The starting design was a 75-residue helical minibinder that rested its second and third helices against a BON domain-containing protein, covering part of a target helix, a nearby strand and the loop leading into that strand. Every structure and binding outcome described here was computed, not measured.

Target sequence: MNAIKTITLASCVLAMLASIDAHAQASEGAGMAPAAPMTQSTKAQNHALNKKVRAALVKTKGLKTENIIVKAHGDAVMLEGTVPDASQIDLAMTAAKGVPGVASVDNHLTIKEPGQ

Starting binder: SVAAIVEEIARDFRDRGGTFLAAQDELEERIEAEAARVARRRGLSRRQREMLFDNYFDEGLEMLSRRLLAIIANQ

Here is the predicted structure of the unmutated complex.
Amino acid sequence: MNAIKTITLASCVLAMLASIDAHAQASEGAGMAPAAPMTQSTKAQNHALNKKVRAALVKTKGLKTENIIVKAHGDAVMLEGTVPDASQIDLAMTAAKGVPGVASVDNHLTIKEPGQ
Amino acid sequence: SVAAIVEEIARDFRDRGGTFLAAQDELEERIEAEAARVARRRGLSRRQREMLFDNYFDEGLEMLSRRLLAIIANQ
Repeated sequence: MNAIKTITLASCVLAMLASIDAHAQASEGAGMAPAAPMTQSTKAQNHALNKKVRAALVKTKGLKTENIIVKAHGDAVMLEGTVPDASQIDLAMTAAKGVPGVASVDNHLTIKEPGQ
Repeated sequence: SVAAIVEEIARDFRDRGGTFLAAQDELEERIEAEAARVARRRGLSRRQREMLFDNYFDEGLEMLSRRLLAIIANQ
């Protein structure tokens, strides 16, 4: 029913109106003029937060970062990959949560024990 | 291209090892250079170059993360 249809319609209409009519639609479209709202500014925010979190993880004493990937989407961070034990998960989550601009951290880390 | 950069970084990781954070740092460096190269050739403004970098990095990180995770899963 709802959000998908709305997003598709709004995206087409706003882009066209913003290009042609610079009135109230332009307020929305100008916020979108670089086209969508802006996939571009969201990507800049994601990159900036990603970099801050990467730096924080590297600075965290005792944290094994060799298999950690940082992804940011808005003000939410996801940590993916593997760590050697559960205390590493806690350490990584705490470090990421401490970064200014992080509202939440989603743990996707798994434990890869060396005893294989 | 972004895909080529990701492929090279993933291949280097597979062949020589390293850390995922170092691979992400390498991605950022290579993407910055690629965006600057494209911007110079196309006469893009500083703002346009920054936007290009952000687009490339977002795309490259998704691709790189999938390649790195696949590598360690295959051991």

On the binder's second helix, F20 and Q24 hydrogen-bonded to the target's backbone, while D25 and E28 faced a positively charged patch on the target helix. The third helix laid F57 against the target's H47 and N50 and paired E62 with the target's K71. Each step below mutated the running best and was compared with it.

## Step 1: Q75E

Q75, at the binder's C-terminus, had no lasting contact with the target. The Q75E variant's predicted affinity probably stayed level with the running best. The glutamate found no partner either, which may explain why the added charge mattered little. The starting design stayed in place.

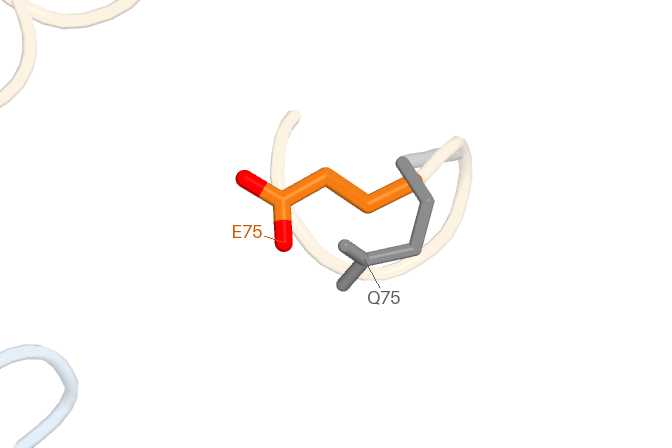
Q75E, with the old binder overlaid on the new pose, the old side chain gray and the new one orange; target residues, otherwise blue, are too distant to appear. Dashes in these pictures mark polar contacts in a single prediction; the text follows the consensus of the predictions, so the two can differ.

## Step 2: F20H

F20 made a backbone-to-backbone hydrogen bond with the target's E66 and lay along E66 through I69. The F20H change seemed to hurt predicted binding and was dropped. Histidine kept the backbone bond but lost the target's I68, and the binder's Q24 let go of target residues I68 and I69. A polar ring may sit poorly beside these isoleucines.

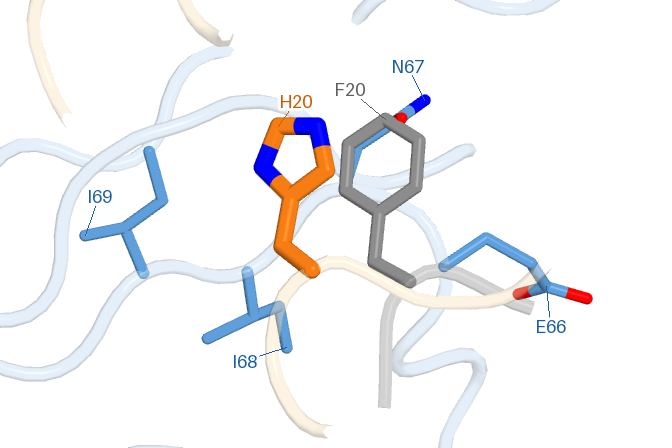
F20H beside the target's E66, N67, I68 and I69.

## Step 3: F57W

F57, on the third helix, leaned against the target's H47 and N50. Put simply, F57W was predicted to make this binder stick more tightly, and it became the running best. Tryptophan touched the same residues, so its larger ring probably covered that part of the target helix more fully.

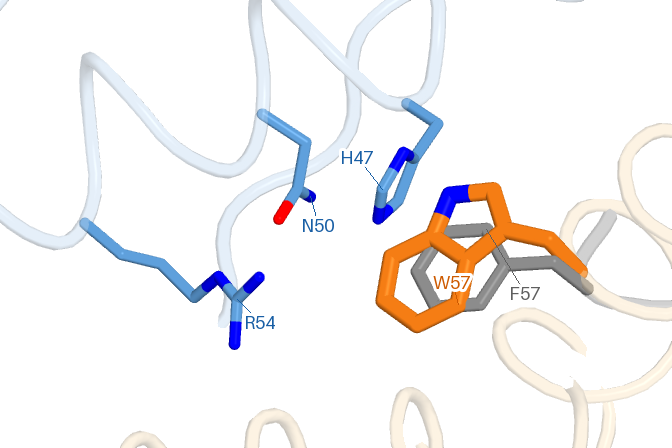
F57W with the target's H47, N50 and R54, the old binder overlaid on the new pose.

## Step 4: I72E

Near the end of the third helix, I72 touched the target's N67 and bonded through its backbone to K112. The I72E variant showed essentially unchanged binding in the prediction and was not kept. Glutamate preserved those contacts and added hydrogen bonds to the target's N67 and T82, which perhaps only repaid the cost of pulling a charged group away from water.

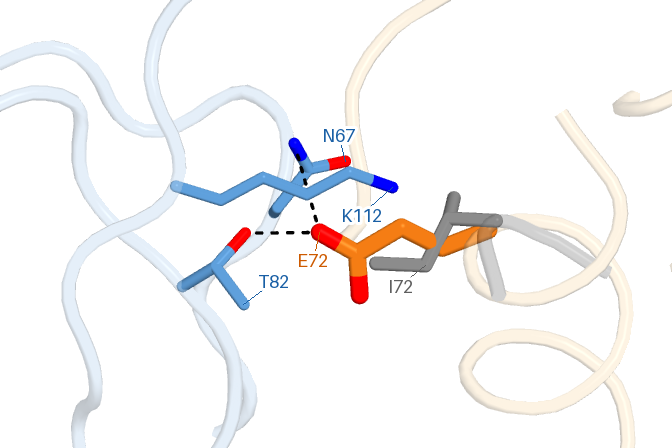
I72E among the target's N67, T82 and K112.

## Step 5: F20V+R47I

F20 still lay along the target's E66 through I69, while R47 on the third helix had no steady partner. With F20V+R47I, the binder's modelled hold on the target was about the same, so neither mutation carried forward. Valine reached the same residues as phenylalanine, and I47 stayed out of contact. The aromatic ring at position 20 therefore looked dispensable.

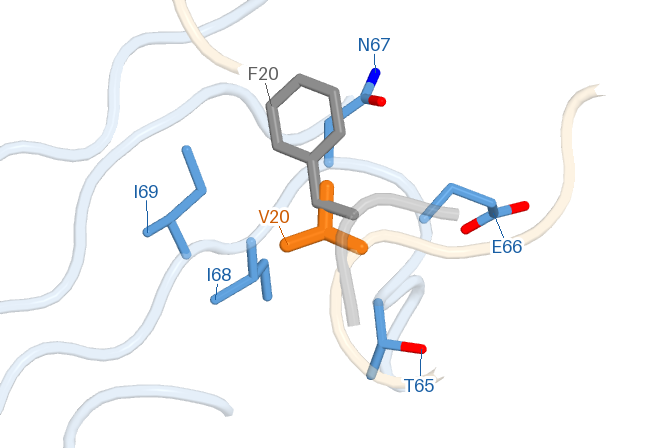
F20V against target residues T65 through I69.

## Step 6: F20A

F20A cut the side chain lying along the target's E66 through I69 down to a methyl group. With this mutation, the complex was expected to form more readily, and F20A joined F57W in the running best.

Alanine kept the backbone bond to the target's E66 but otherwise touched only N67. Nearby, the binder's L21 gained contact with the target's L57 and V58, and the binder's L68 reached the target's I69. A very small residue may let these hydrophobic neighbours settle in a way that phenylalanine, histidine and valine did not.

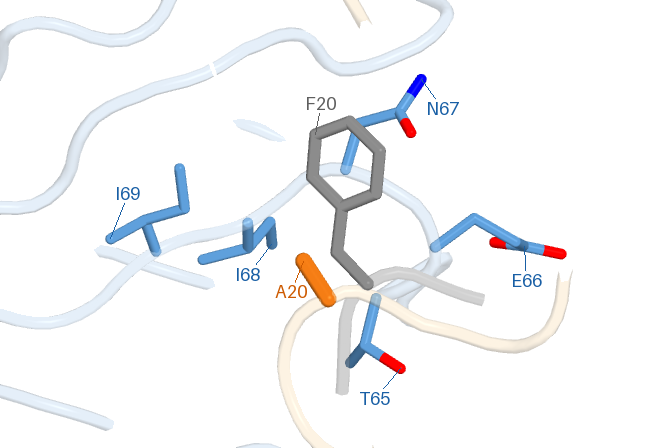
F20A against target residues T65 through I69.

## Step 7: Q24N+N55I

Q24 hydrogen-bonded to the backbone of the target's I68 and V70 and touched R54 and I69. The binder's N55 bonded to the target's Q40 and K43. The Q24N+N55I variant's predicted affinity sank far below the running best, and the pair was discarded.

Asparagine, one carbon shorter than glutamine, kept only the target's R54. I55 traded hydrogen bonds for nonpolar contact with the target's V13 and K43. Losing the grip on the strand's backbone is a likely cause, although the mutations were not tested separately.

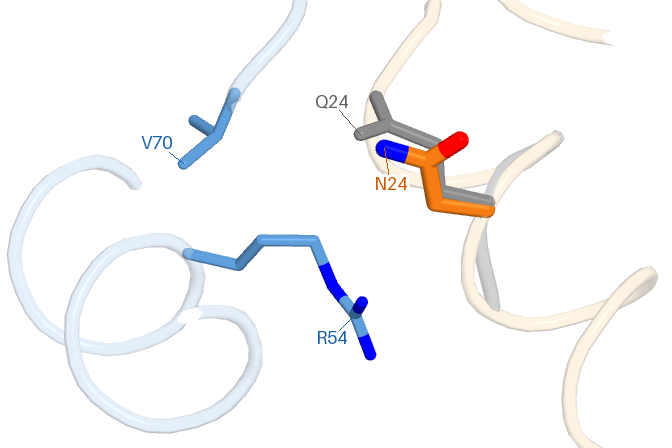
Q24N with the target's R54 and V70, the old binder overlaid on the new pose.

## Step 8: E29R+D54Y

E29 on the second helix made no regular contact, and D54 on the third rested against the target's K43 and A44. The E29R+D54Y change seemed to do nothing for predicted binding and was left behind. R29 remained unengaged, while tyrosine extended to the target's H47. Touching more of the target was apparently not enough.

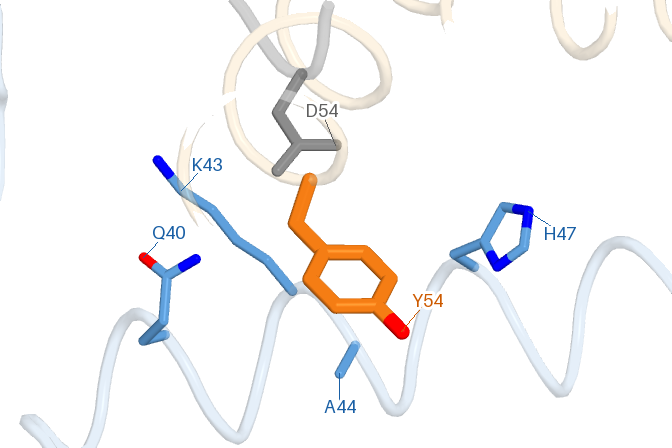
D54Y near the target's Q40, K43, A44 and H47.

## Step 9: R47Q+N55D

The binder's R47 had no stable contact, whereas N55 hydrogen-bonded to the target's Q40 and K43. Put simply, R47Q+N55D was predicted to leave the binder sticking much as before, and the running best stood. Q47 found no partner, and D55 formed a salt bridge with the target's K43. Exchanging hydrogen bonds for a charge pair may have been a roughly even trade.

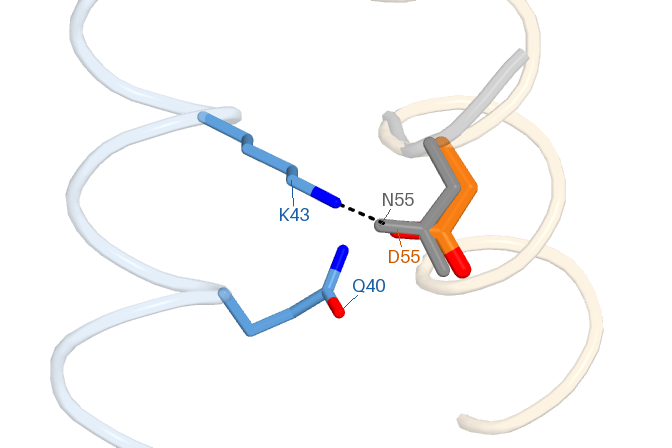
N55D beside the target's Q40 and K43.

## Step 10: E29K+D54Y

This step put lysine in place of the unengaged E29 and again replaced D54, which lay against the target's K43 and A44. The E29K+D54Y variant showed about the same computed binding and was not adopted. Tyrosine again added the target's H47, and K29 made no steady contact. The choice of positive residue at position 29 appeared to matter little.

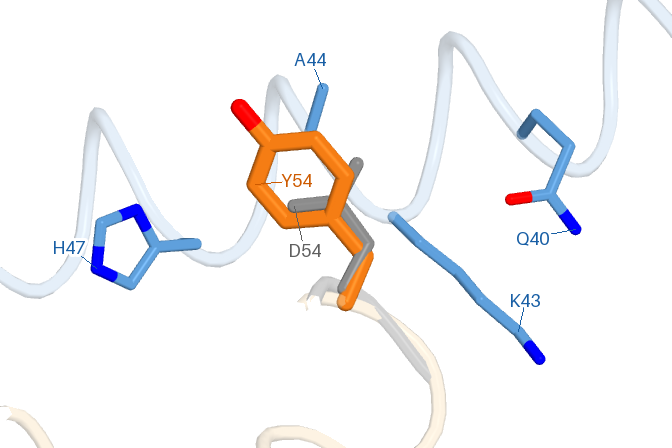
D54Y with target residues Q40, K43, A44 and H47.

## Step 11: E28Q+E62D

E28 formed salt bridges with the target's K51 and R54 and a hydrogen bond with H47. On the third helix, E62 paired with the target's K71. With E28Q+E62D, the binder's predicted hold loosened sharply, and the pair was rejected.

Glutamine hydrogen-bonded to the target's H47 and R54 but had no charge for salt bridges. Aspartate kept its charge but, being shorter, only grazed the target's K71. Either loss could have contributed, suggesting that both charge and reach matter against this basic surface.

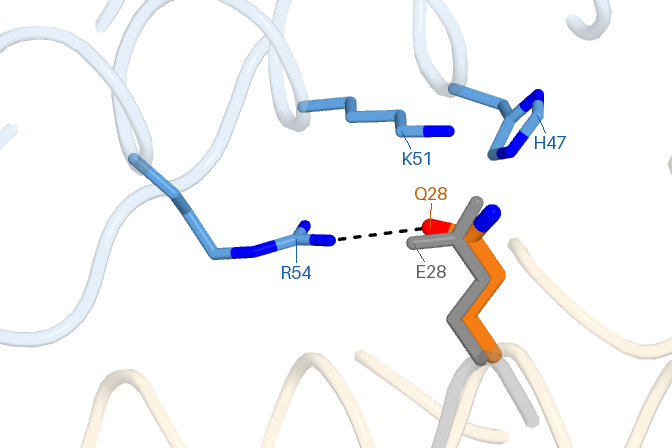
E28Q facing the target's H47, K51 and R54.

## Step 12: W57T+I72H

W57 covered the target's H47 and N50, while I72 touched the target's N67 and T82 and made a backbone bond to K112. After W57T+I72H, the complex was expected to form far less readily, so both were dropped.

Threonine no longer reached the target's N50, and the binder's E28 lost the target's H47. H72 hydrogen-bonded to the target's N67 but gave up T82 and K112. Removing the large ring at 57 is a plausible cause given step 3, though the histidine may share the blame.

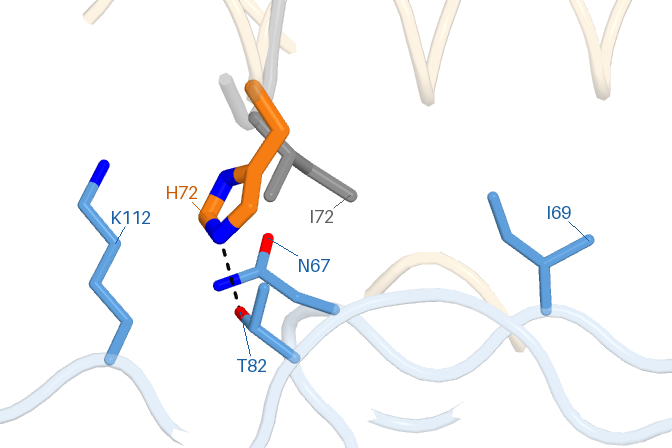
I72H among the target's N67, I69, T82 and K112.

## Step 13: I31L+D58E

I31 on the second helix had no lasting target contact, and D58 on the third only brushed the target's M38 and K43. The I31L+D58E variant's predicted affinity rose above the running best, and both mutations carried forward.

The longer glutamate lay against the target's K43 and hydrogen-bonded to N46, while L31 stayed off the interface. Extra reach at 58 is the visible explanation, but leucine could also have helped by adjusting how the binder's helices fit together.

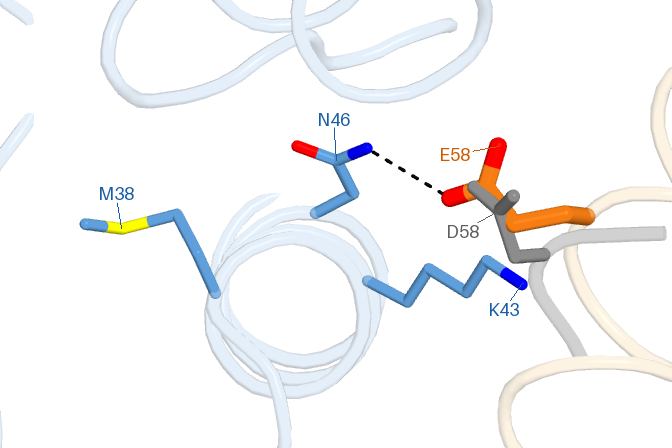
D58E near the target's M38, K43 and N46.

## Step 14: E28T

E28T replaced the glutamate that engaged the target's H47, K51 and R54. The change seemed to hurt predicted binding badly and was not kept. Short, neutral threonine lost the salt bridges and scarcely reached the target's H47 and R54, and the binder's Q24 lost its bond to the target's I68. With no second mutation involved, this pointed to E28 as an anchor.

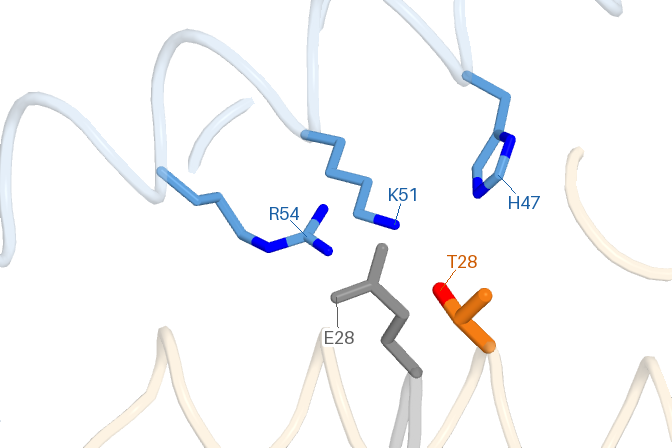
E28T facing the target's H47, K51 and R54.

## Step 15: D25L

D25, about a helical turn from E28, formed its own salt bridge with the target's R54. Put simply, D25L left the binder sticking about as before in the prediction, and the running best stood. Leucine made only glancing contact with that arginine. The bridge may have been expendable because the binder's E28 already paired with the same residue.

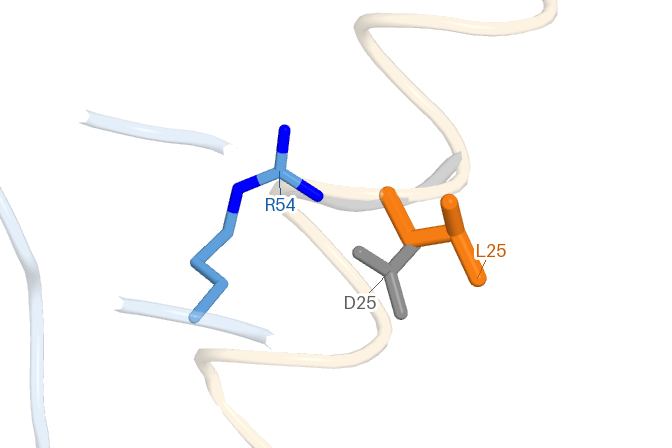
D25L beside the target's R54, the old binder overlaid on the new pose.

## Step 16: N55E+I72R

N55 hydrogen-bonded to the target's K43, and I72 met the target's N67, T82 and K112. The N55E+I72R variant showed reduced binding in the prediction and was set aside.

E55 made a salt bridge with the target's K43. R72 bonded to the target's N67 and kept K112 but lost T82. The binder's L69 and Q75 also parted from the target's E80 and N67, respectively. A long, positive arginine may have unsettled this end of the helix, though its effect cannot be separated from that of N55E.

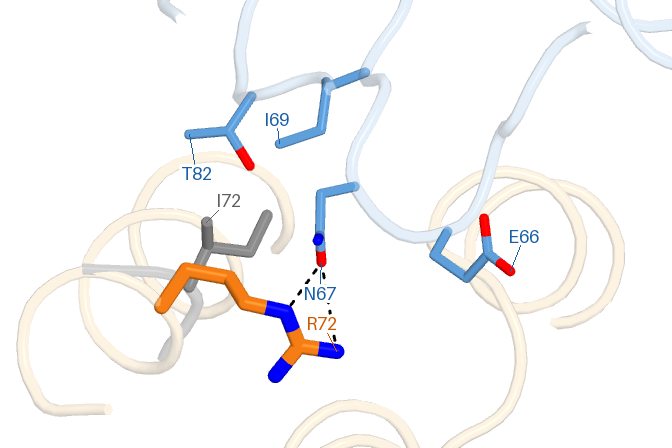
I72R among the target's E66, N67, I69 and T82.

## Step 17: Q24M+W57H

Q24 held the backbone of the target's I68 and V70, and W57 lay over the target's H47 and N50. With Q24M+W57H, the binder's modelled hold loosened greatly, and neither mutation was kept.

Methionine, lacking glutamine's amide, retained only the target's R54, and the smaller H57 retained only the target's H47. The third helix also lost contacts with the target's N46 and K71. Both mutations plausibly contributed, in unknown proportions.

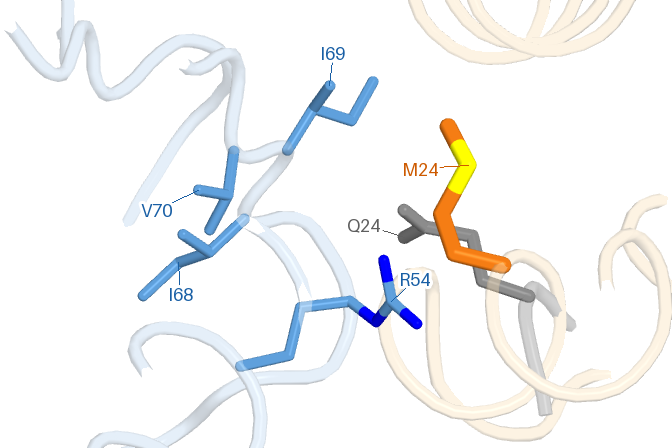
Q24M with the target's R54, I68, I69 and V70, the old binder overlaid on the new pose.

## The best design and what the target wants

The best design carried F20A+I31L+F57W+D58E. Its predicted binding was far better than that of the start, and its interface was modelled with confidence.

Final binder: SVAAIVEEIARDFRDRGGTALAAQDELEERLEAEAARVARRRGLSRRQREMLFDNYWEEGLEMLSRRLLAIIANQ

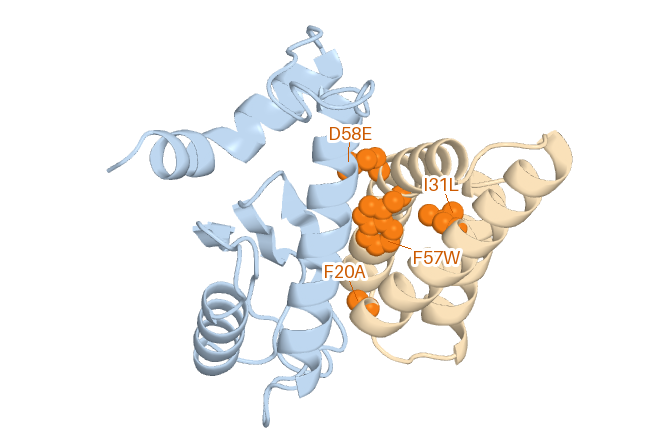
The final complex, with the target pale blue, the binder pale orange and the side chains that differ from the start as orange spheres.

On the binder's second helix, the predictions favor glutamate at 28 to engage the target's H47, K51 and R54, and glutamine at 24 to hydrogen-bond with the backbone of the target's I68 and V70. They favor alanine at 20, where the backbone supplies the hydrogen bond, next to a leucine at 21 that meets the target's L57 and V58.

On the third helix, they favor tryptophan at 57 over the target's H47 and N50. Paired mutations also support glutamates at 58 and 62, long enough to reach the target's N46 and K71. Binder positions 25, 29, 47, 54 and 75 tolerated the replacements tried, and 72 accepted glutamate as well as isoleucine.

The clearest things to avoid are threonine at 28 and histidine at 20. With less certainty, because the mutations came in pairs, the predictions also disfavor neutral glutamine at 28, a shorter or nonpolar residue at 24, a smaller one at 57 or 62, and histidine or arginine at 72.